Side-chain swaps in a minibinder for bacteriophage Gp15

The target was a bacteriophage Gp15 protein from Acidaminococcaceae, or possibly one domain of it. Its site was mostly helical, with leucine, valine and tryptophan side chains flanked by charged ones.

Target sequence: MVDAKKIEFEFKKYMDIYKADPELGHLMQQMTFQELFNEKFMKENSKFASMDDMLFKSDFGLTNPLEIEKVNQDKWNAFIAKNTECENWHQFGKLAMIEWMKTVIDLWAQLKEKRAKDAKNAKKAEKKAQKEKE

The 83-residue starting binder: GPSEEEIKERLRSFLEKYKAAKNDEEFDPVLLRFLTFLQIITAGAKPPNELKKMKEELKQKIKSGEDVDKESIIKRIEEILAS

The predicted pose of the binder on its target:
Amino acid sequence: MVDAKKIEFEFKKYMDIYKADPELGHLMQQMTFQELFNEKFMKENSKFASMDDMLFKSDFGLTNPLEIEKVNQDKWNAFIAKNTECENWHQFGKLAMIEWMKTVIDLWAQLKEKRAKDAKNAKKAEKKAQKEKE
Amino acid sequence: GPSEEEIKERLRSFLEKYKAAKNDEEFDPVLLRFLTFLQIITAGAKPPNELKKMKEELKQKIKSGEDVDKESIIKRIEEILAS
């Protein structure tokens, strides 16, 4: 069983970072269900190999995760509680979002650092070229 | 996970976005999304070898400060799509 208070704390922490950075907010709007509930996440956090596996074994006749909101939510949440360490679907989704947000933040930070180095190196090269003309 | 065809369709979409990017400001978000995609699809038990290699190379270039050349990425994607 995962710690619900830790999930809420981390979710708020990362959401605040995303709200403060327009590029991260934009990328979150483009996130797909497949990226969120990828195979790695599903294998680490559920009894299922994939989202397709979860939908099939739930026996609600679902073929598309967007259809989950249309089934009886008490029954869906009971299925989630049986087959994951989460209490319900909402918590499971937050956990998936936390993992996605962490990955994107790390990559964005690395890219920003590279661009800062690129700008610094370009300025250094410009200064060197000017000095050699003198 | 995603089928070979689903992966190829995503790669075609990225190819269009890379070709449309005119400067670093437009390129960097596409690169971020692409690396996120590569990390996700290569995290499975038997990741596509060429995509895993591309992911590792791009991440290493960013970390080391080497140029991440847009045309090189386009060429690599086109080669994967052709195979």

The binder met the site mainly through its second helix, with help from the third. All structures and outcomes here were computed, and none was measured. A script chose the swaps, and each mutant was compared with the parent, the best design up to that point. Swaps always refer to binder residues.

L32→F + R33→I + Q39→F was predicted to diminish binding. In the parent, L32 nestled among the target's L27, V104, L107 and W108, R33 lay against target L27, and Q39 grazed target T103 and L107. The mutant could not be docked with confidence, so its contacts offered no explanation.

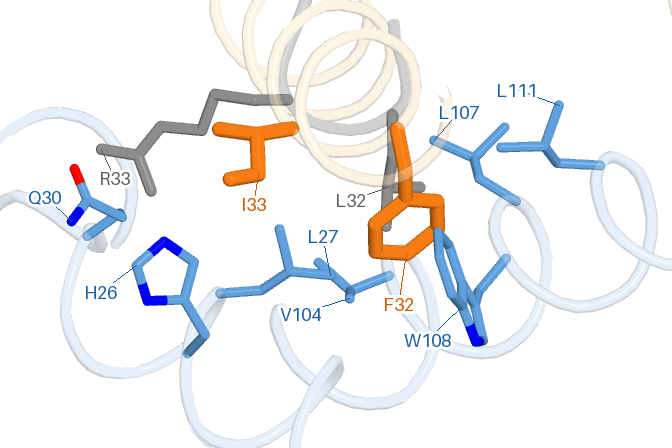
L32→F and R33→I near target L27, V104, L107 and W108, with old side chains gray, new ones orange and target residues blue. Here and below, any dashes link polar atoms that lie close in one sampled model; the text counts only contacts that most of the models share.

With A43→E + S72→A, the modelled interface improved, and this mutant became the parent. Like the alanine before it, E43 rested against target K40, while position 72 stayed out of contact. An acid beside a lysine was a plausible benefit, but no salt bridge appeared, and neither swap was tested alone.

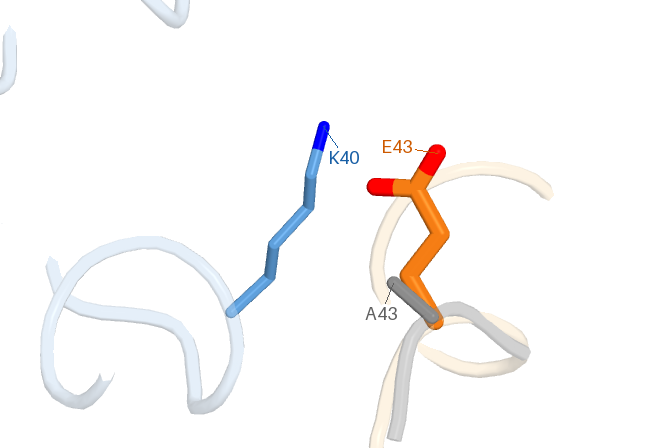
A43→E beside target K40.

D28→Q + V68→Q was computed to be strongly unfavorable. D28 had lain against target L111 and formed a salt bridge with target R115, whereas V68 only brushed target K114. No reliable complex emerged. The lost charge at position 28 was the likelier cause, though the pair could not prove it.

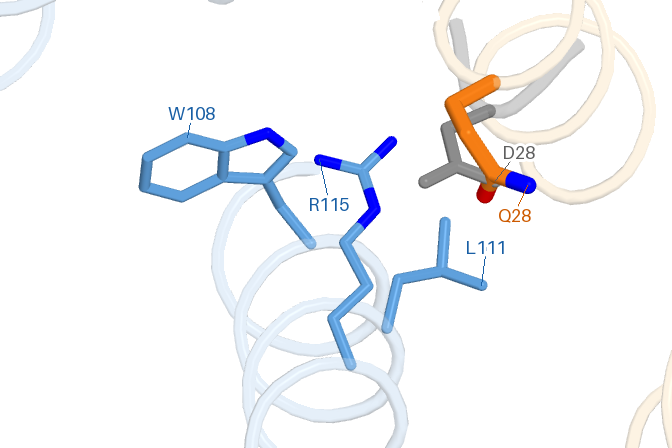
D28→Q with target W108, L111 and R115.

T36→V + Q39→K was predicted to boost binding greatly and was carried forward. Threonine 36 had touched target V104, while the valine, similar in shape but without a hydroxyl, leaned on target E35. K39 kept the glutamine's contact with target T103. Elsewhere, binder P29 shifted from target E23 to W108, and binder R10 lost its salt bridge to target E35. These contacts did not readily explain so large a gain.

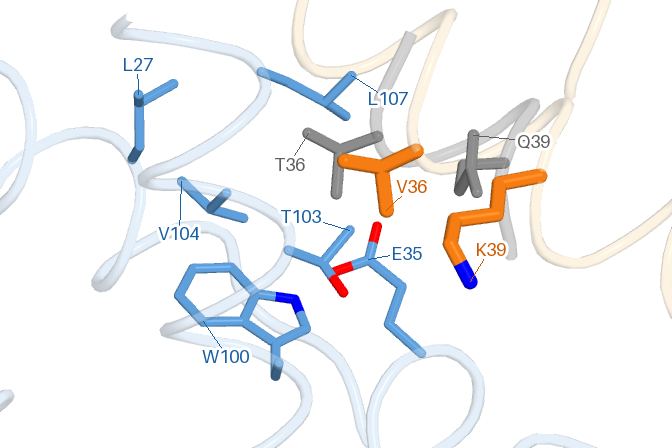
T36→V and Q39→K with target E35, W100, T103 and V104.

D28→N + L31→H + R33→N was far inferior by the score. N28 lost the salt bridge to target R115 and the contact with target W108, and H31 scarcely reached target L111, which the leucine had packed against. N33 could hydrogen-bond to target Q30 but gave up the arginine's salt bridge to target E35. The neutral replacements had probably cost too much charge pairing.

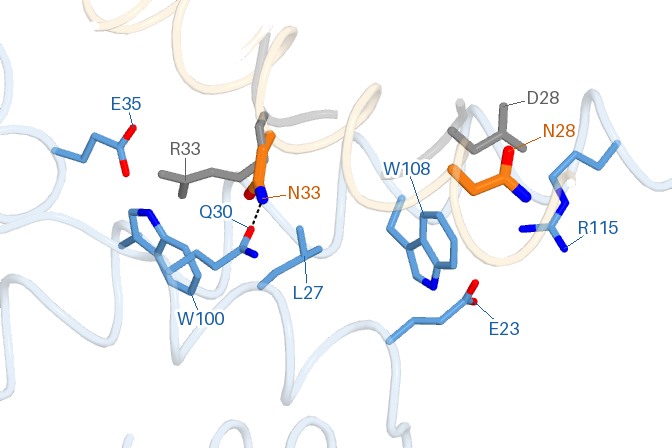
R33→N and D28→N with target Q30, E35, W108 and R115.

The modelled interface deteriorated with V36→F + E43→G + Q60→F. The large ring at position 36 reached beyond target E35 to W100, T103 and V104, but glycine lost the contact with target K40, and position 60 remained unengaged. Binder K39 also slipped off target T103. Wider contact at one position had not ensured a better design.

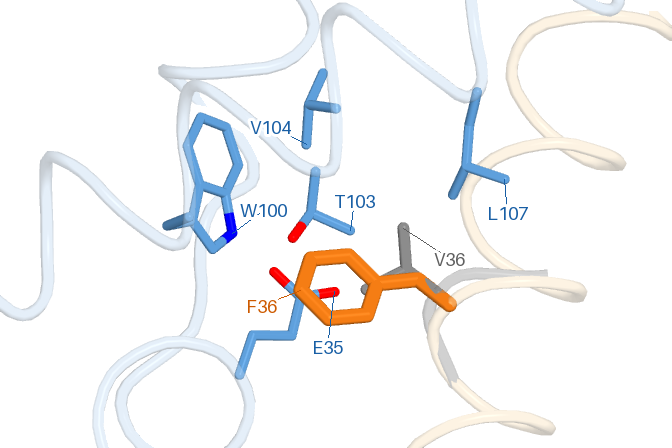
V36→F among target E35, W100, T103 and V104.

E66→A was predicted to be tolerated, with no real change, and the parent stayed. This loop residue hydrogen-bonded to target K114 through its backbone, which alanine did equally well, so the acidic side chain appeared dispensable.

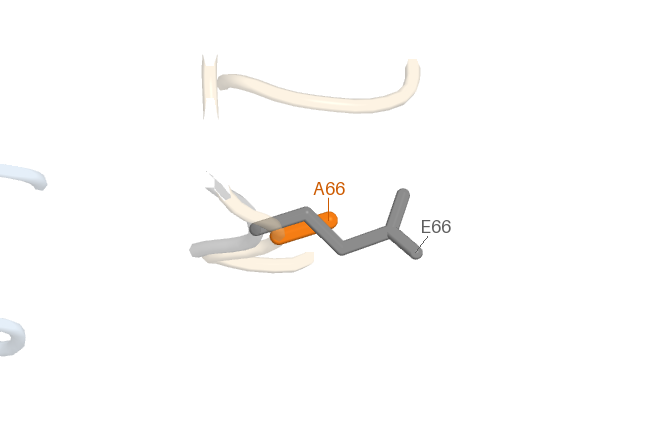
E66→A, with no target residue close enough to be drawn.

S3→T + K59→M was computed to be neutral and was not kept. Position 3 had no lasting contact in either form. Methionine 59 settled against target L107, which the lysine had not steadily reached, but binder D24, P29 and R33 each lost some packing. Gains and losses may have cancelled.

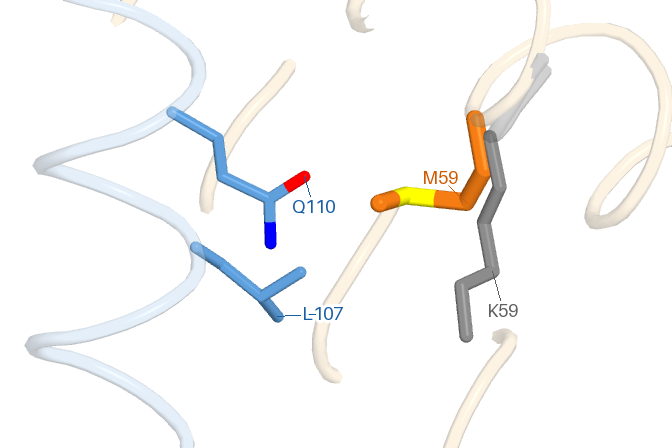
K59→M near target L107 and Q110.

E16→P + G44→R + A45→P was predicted to be advantageous and became the new parent. Glycine 44 had barely met target E39, whereas the arginine lay along it and formed a salt bridge. P45 gave up the alanine's backbone hydrogen bond to that glutamate, and position 16 stayed off the interface. Binder R10 also regained its bridge to target E35. The new charge pairs were an appealing explanation, though the prolines might also have contributed.

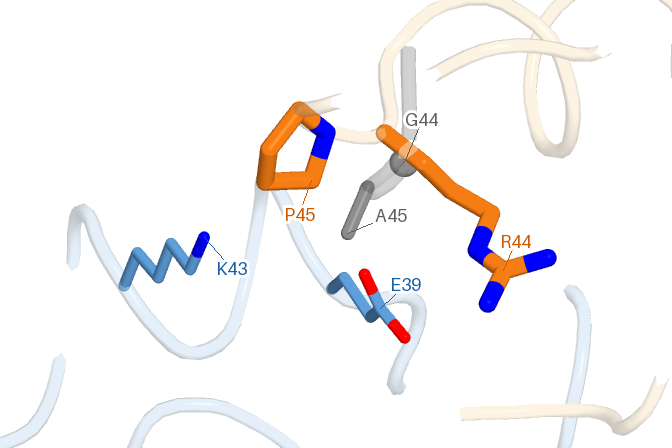
A45→P and G44→R beside target E39 and K43.

E4→P + A72→E left predicted binding essentially unchanged, and the parent was retained. Neither position held on to the target before or after. Binder L35 picked up a contact with target L107, to no evident benefit.

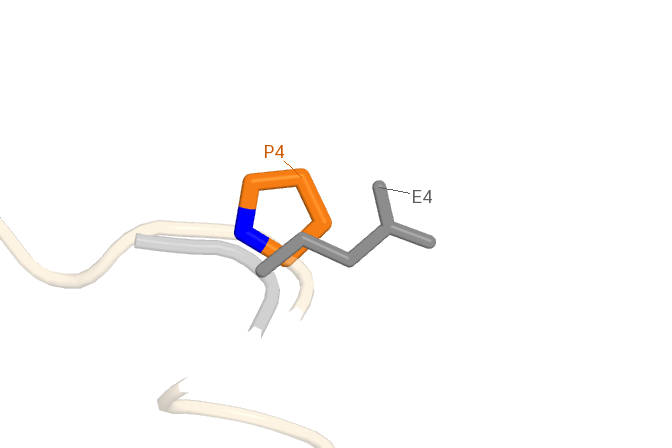
E4→P, with no target residue near enough to be shown.

D28→E + E43→M was predicted to be severely damaging. The parent's D28 had rested on target W108 and paired with R115, and its E43 had touched target K40, but the mutant had no trustworthy placement. Glutamate preserved the charge at position 28 while adding a methylene, so reach may have mattered there too. The swap at 43 left that uncertain.

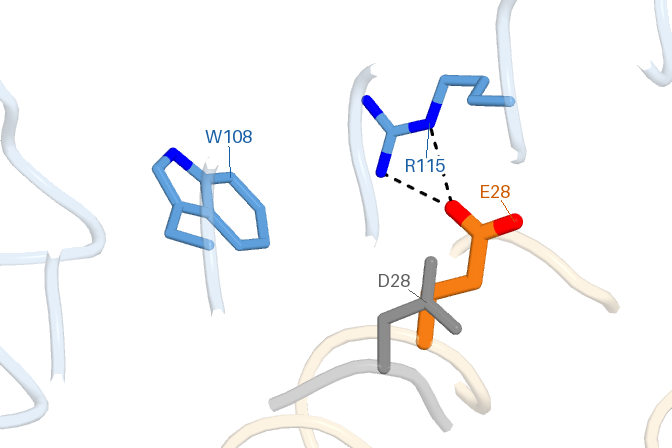
D28→E with target W108 and R115.

With R44→H + I62→Y, the modelled interface deteriorated sharply. The shorter, mostly neutral histidine lost the salt bridge to target E39 and hardly touched it. Tyrosine 62 kept the isoleucine's contacts with target Q110 and L111 but lost K114. Either loss could have been responsible.

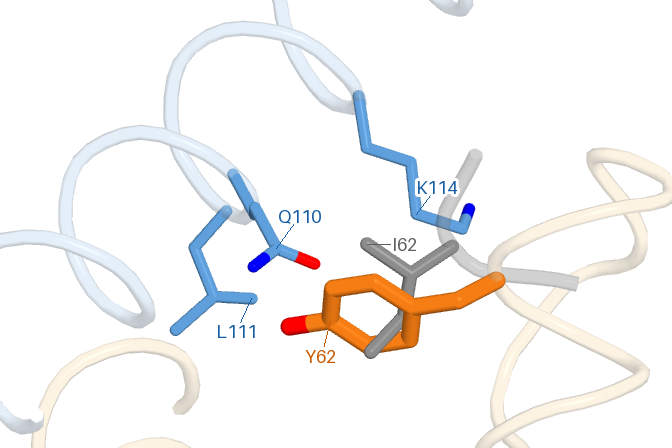
I62→Y with target Q110, L111 and K114.

R10→L + L31→W + R33→M was computed to be highly unfavorable. It removed both arginines that paired with target E35 and put a bulky ring where leucine had fitted against target L111. With no dependable complex to inspect, lost charge and crowding both remained possible causes.

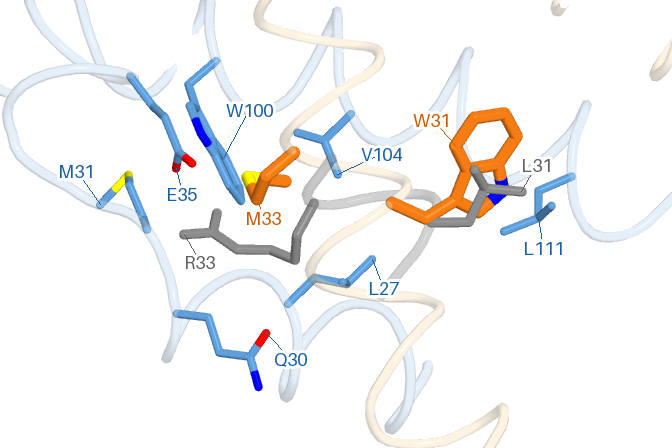
R33→M and L31→W with target L27, Q30, E35 and L111.

D28→N on its own was predicted to diminish binding steeply. Asparagine, nearly the same shape as aspartate, still touched target W108 but lost target R115. Binder D24 let go of that arginine as well. This single swap suggested that the charge at position 28 held the whole local arrangement together, in keeping with the poor results of every other mutant that had altered this aspartate.

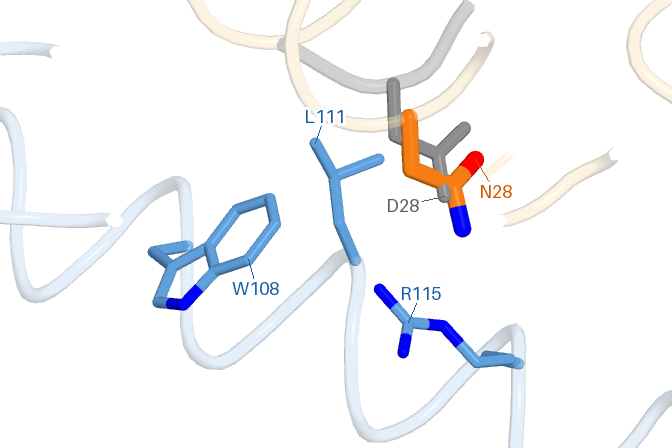
D28→N with target W108, L111 and R115.

D24→H + I40→T + E43→T was inferior by the score. H24 still touched target R115, though without a salt bridge. The smaller T40 kept target E35 but lost N38, and T43 stayed against target K40. Nearby, binder R44 lost its bridge to target E39, so there were several candidate causes.

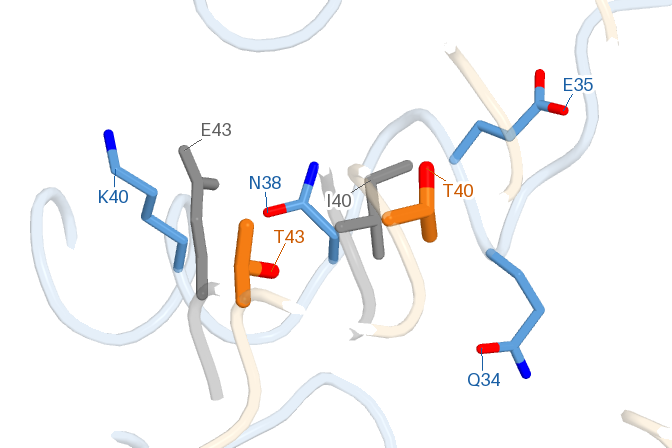
I40→T and E43→T with target Q34, E35, N38 and K40.

R33→Y was computed to be unfavorable. Tyrosine kept the arginine's packing on target Q30 and the hydrogen bond to its backbone, and added a contact with target L27. However, it offered target E35 a hydrogen bond in place of a salt bridge, and binder V36 drew away from that glutamate. Extra packing apparently could not replace the positive charge.

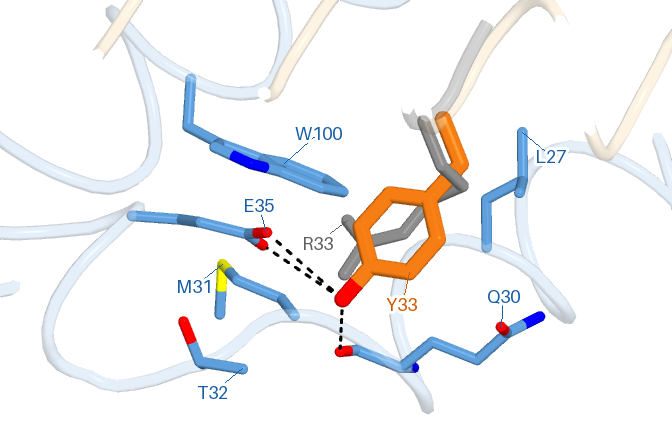
R33→Y with target L27, Q30 and E35.

K55→Y was predicted to boost binding and was adopted as the parent. The lysine, on the third helix, had made no steady contact, and the tyrosine only skimmed target L107. Elsewhere, binder V36 moved from target E35 to V104, P29 touched target E23, and R33 gained a hydrogen bond to target Q30. The benefit may therefore have been indirect, through a small adjustment in how the second helix sat.

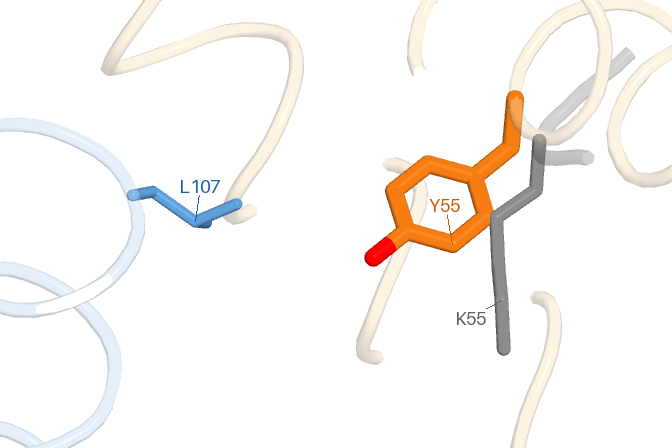
K55→Y near target L107.

D24→L was predicted to be tolerated, scoring about level with the parent, which was kept. Leucine still lay against target R115 but could form no salt bridge. Unlike the charge on D28, this one appeared expendable, which suggested that the earlier mutant containing D24→H had suffered for other reasons.

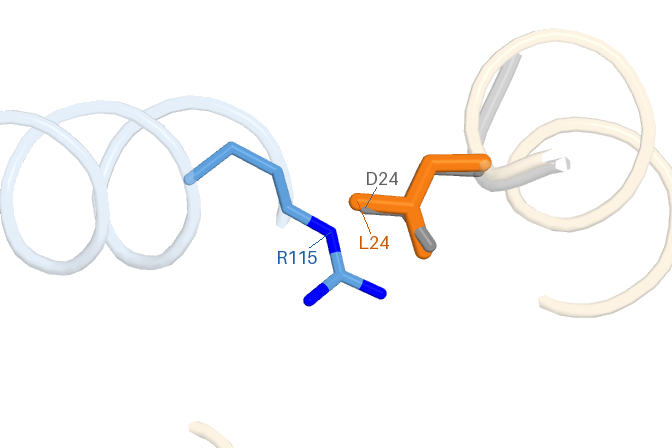
D24→L beside target R115.

The best design overall was thus the K55→Y mutant, carrying E16→P + T36→V + Q39→K + A43→E + G44→R + A45→P + K55→Y + S72→A. It was far superior to the starting binder by the score, and its interface was modelled with confidence.

Its sequence: GPSEEEIKERLRSFLPKYKAAKNDEEFDPVLLRFLVFLKIITERPKPPNELKKMYEELKQKIKSGEDVDKEAIIKRIEEILAS

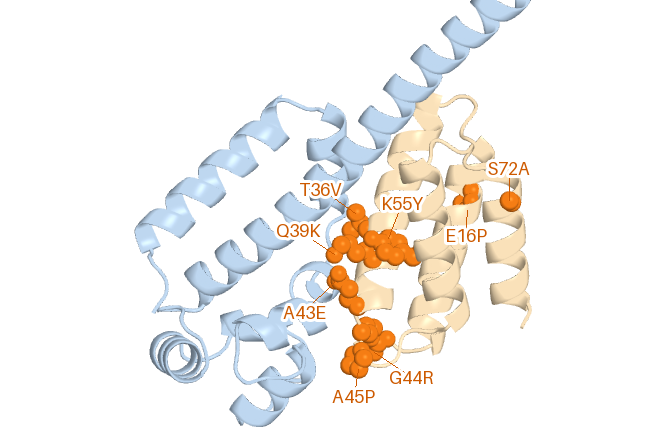
The whole final complex, with the target pale blue, the binder pale orange and side chains that differ from the start shown as orange spheres.

The predictions favored a hydrophobic center bordered by well-placed charges. In that center, binder L31 and L35 met target L111, L32 met target L27, L107 and W108, V36 met target V104, and I62 met target Q110, L111 and K114. Mutants with aromatics at 31, 32, 36 or 62 all fared worse, though each carried other swaps, so aliphatic side chains looked the safer choice. Tyrosine was favored at the more peripheral position 55.

Among the charges, the clearest preferences were aspartate at binder position 28, facing target R115, and arginine at 33, facing target Q30 and E35. Evidence from combined swaps also supported keeping binder R10 near target E35, R44 against target E39, K39 against target T103, I40 against target E35 and N38, and E43 beside target K40. Positions 24 and 66 did not appear to need their acids. Above all, the predictions argued against neutralizing D28, probably against lengthening it too, and against trading the charge of R33 for extra packing.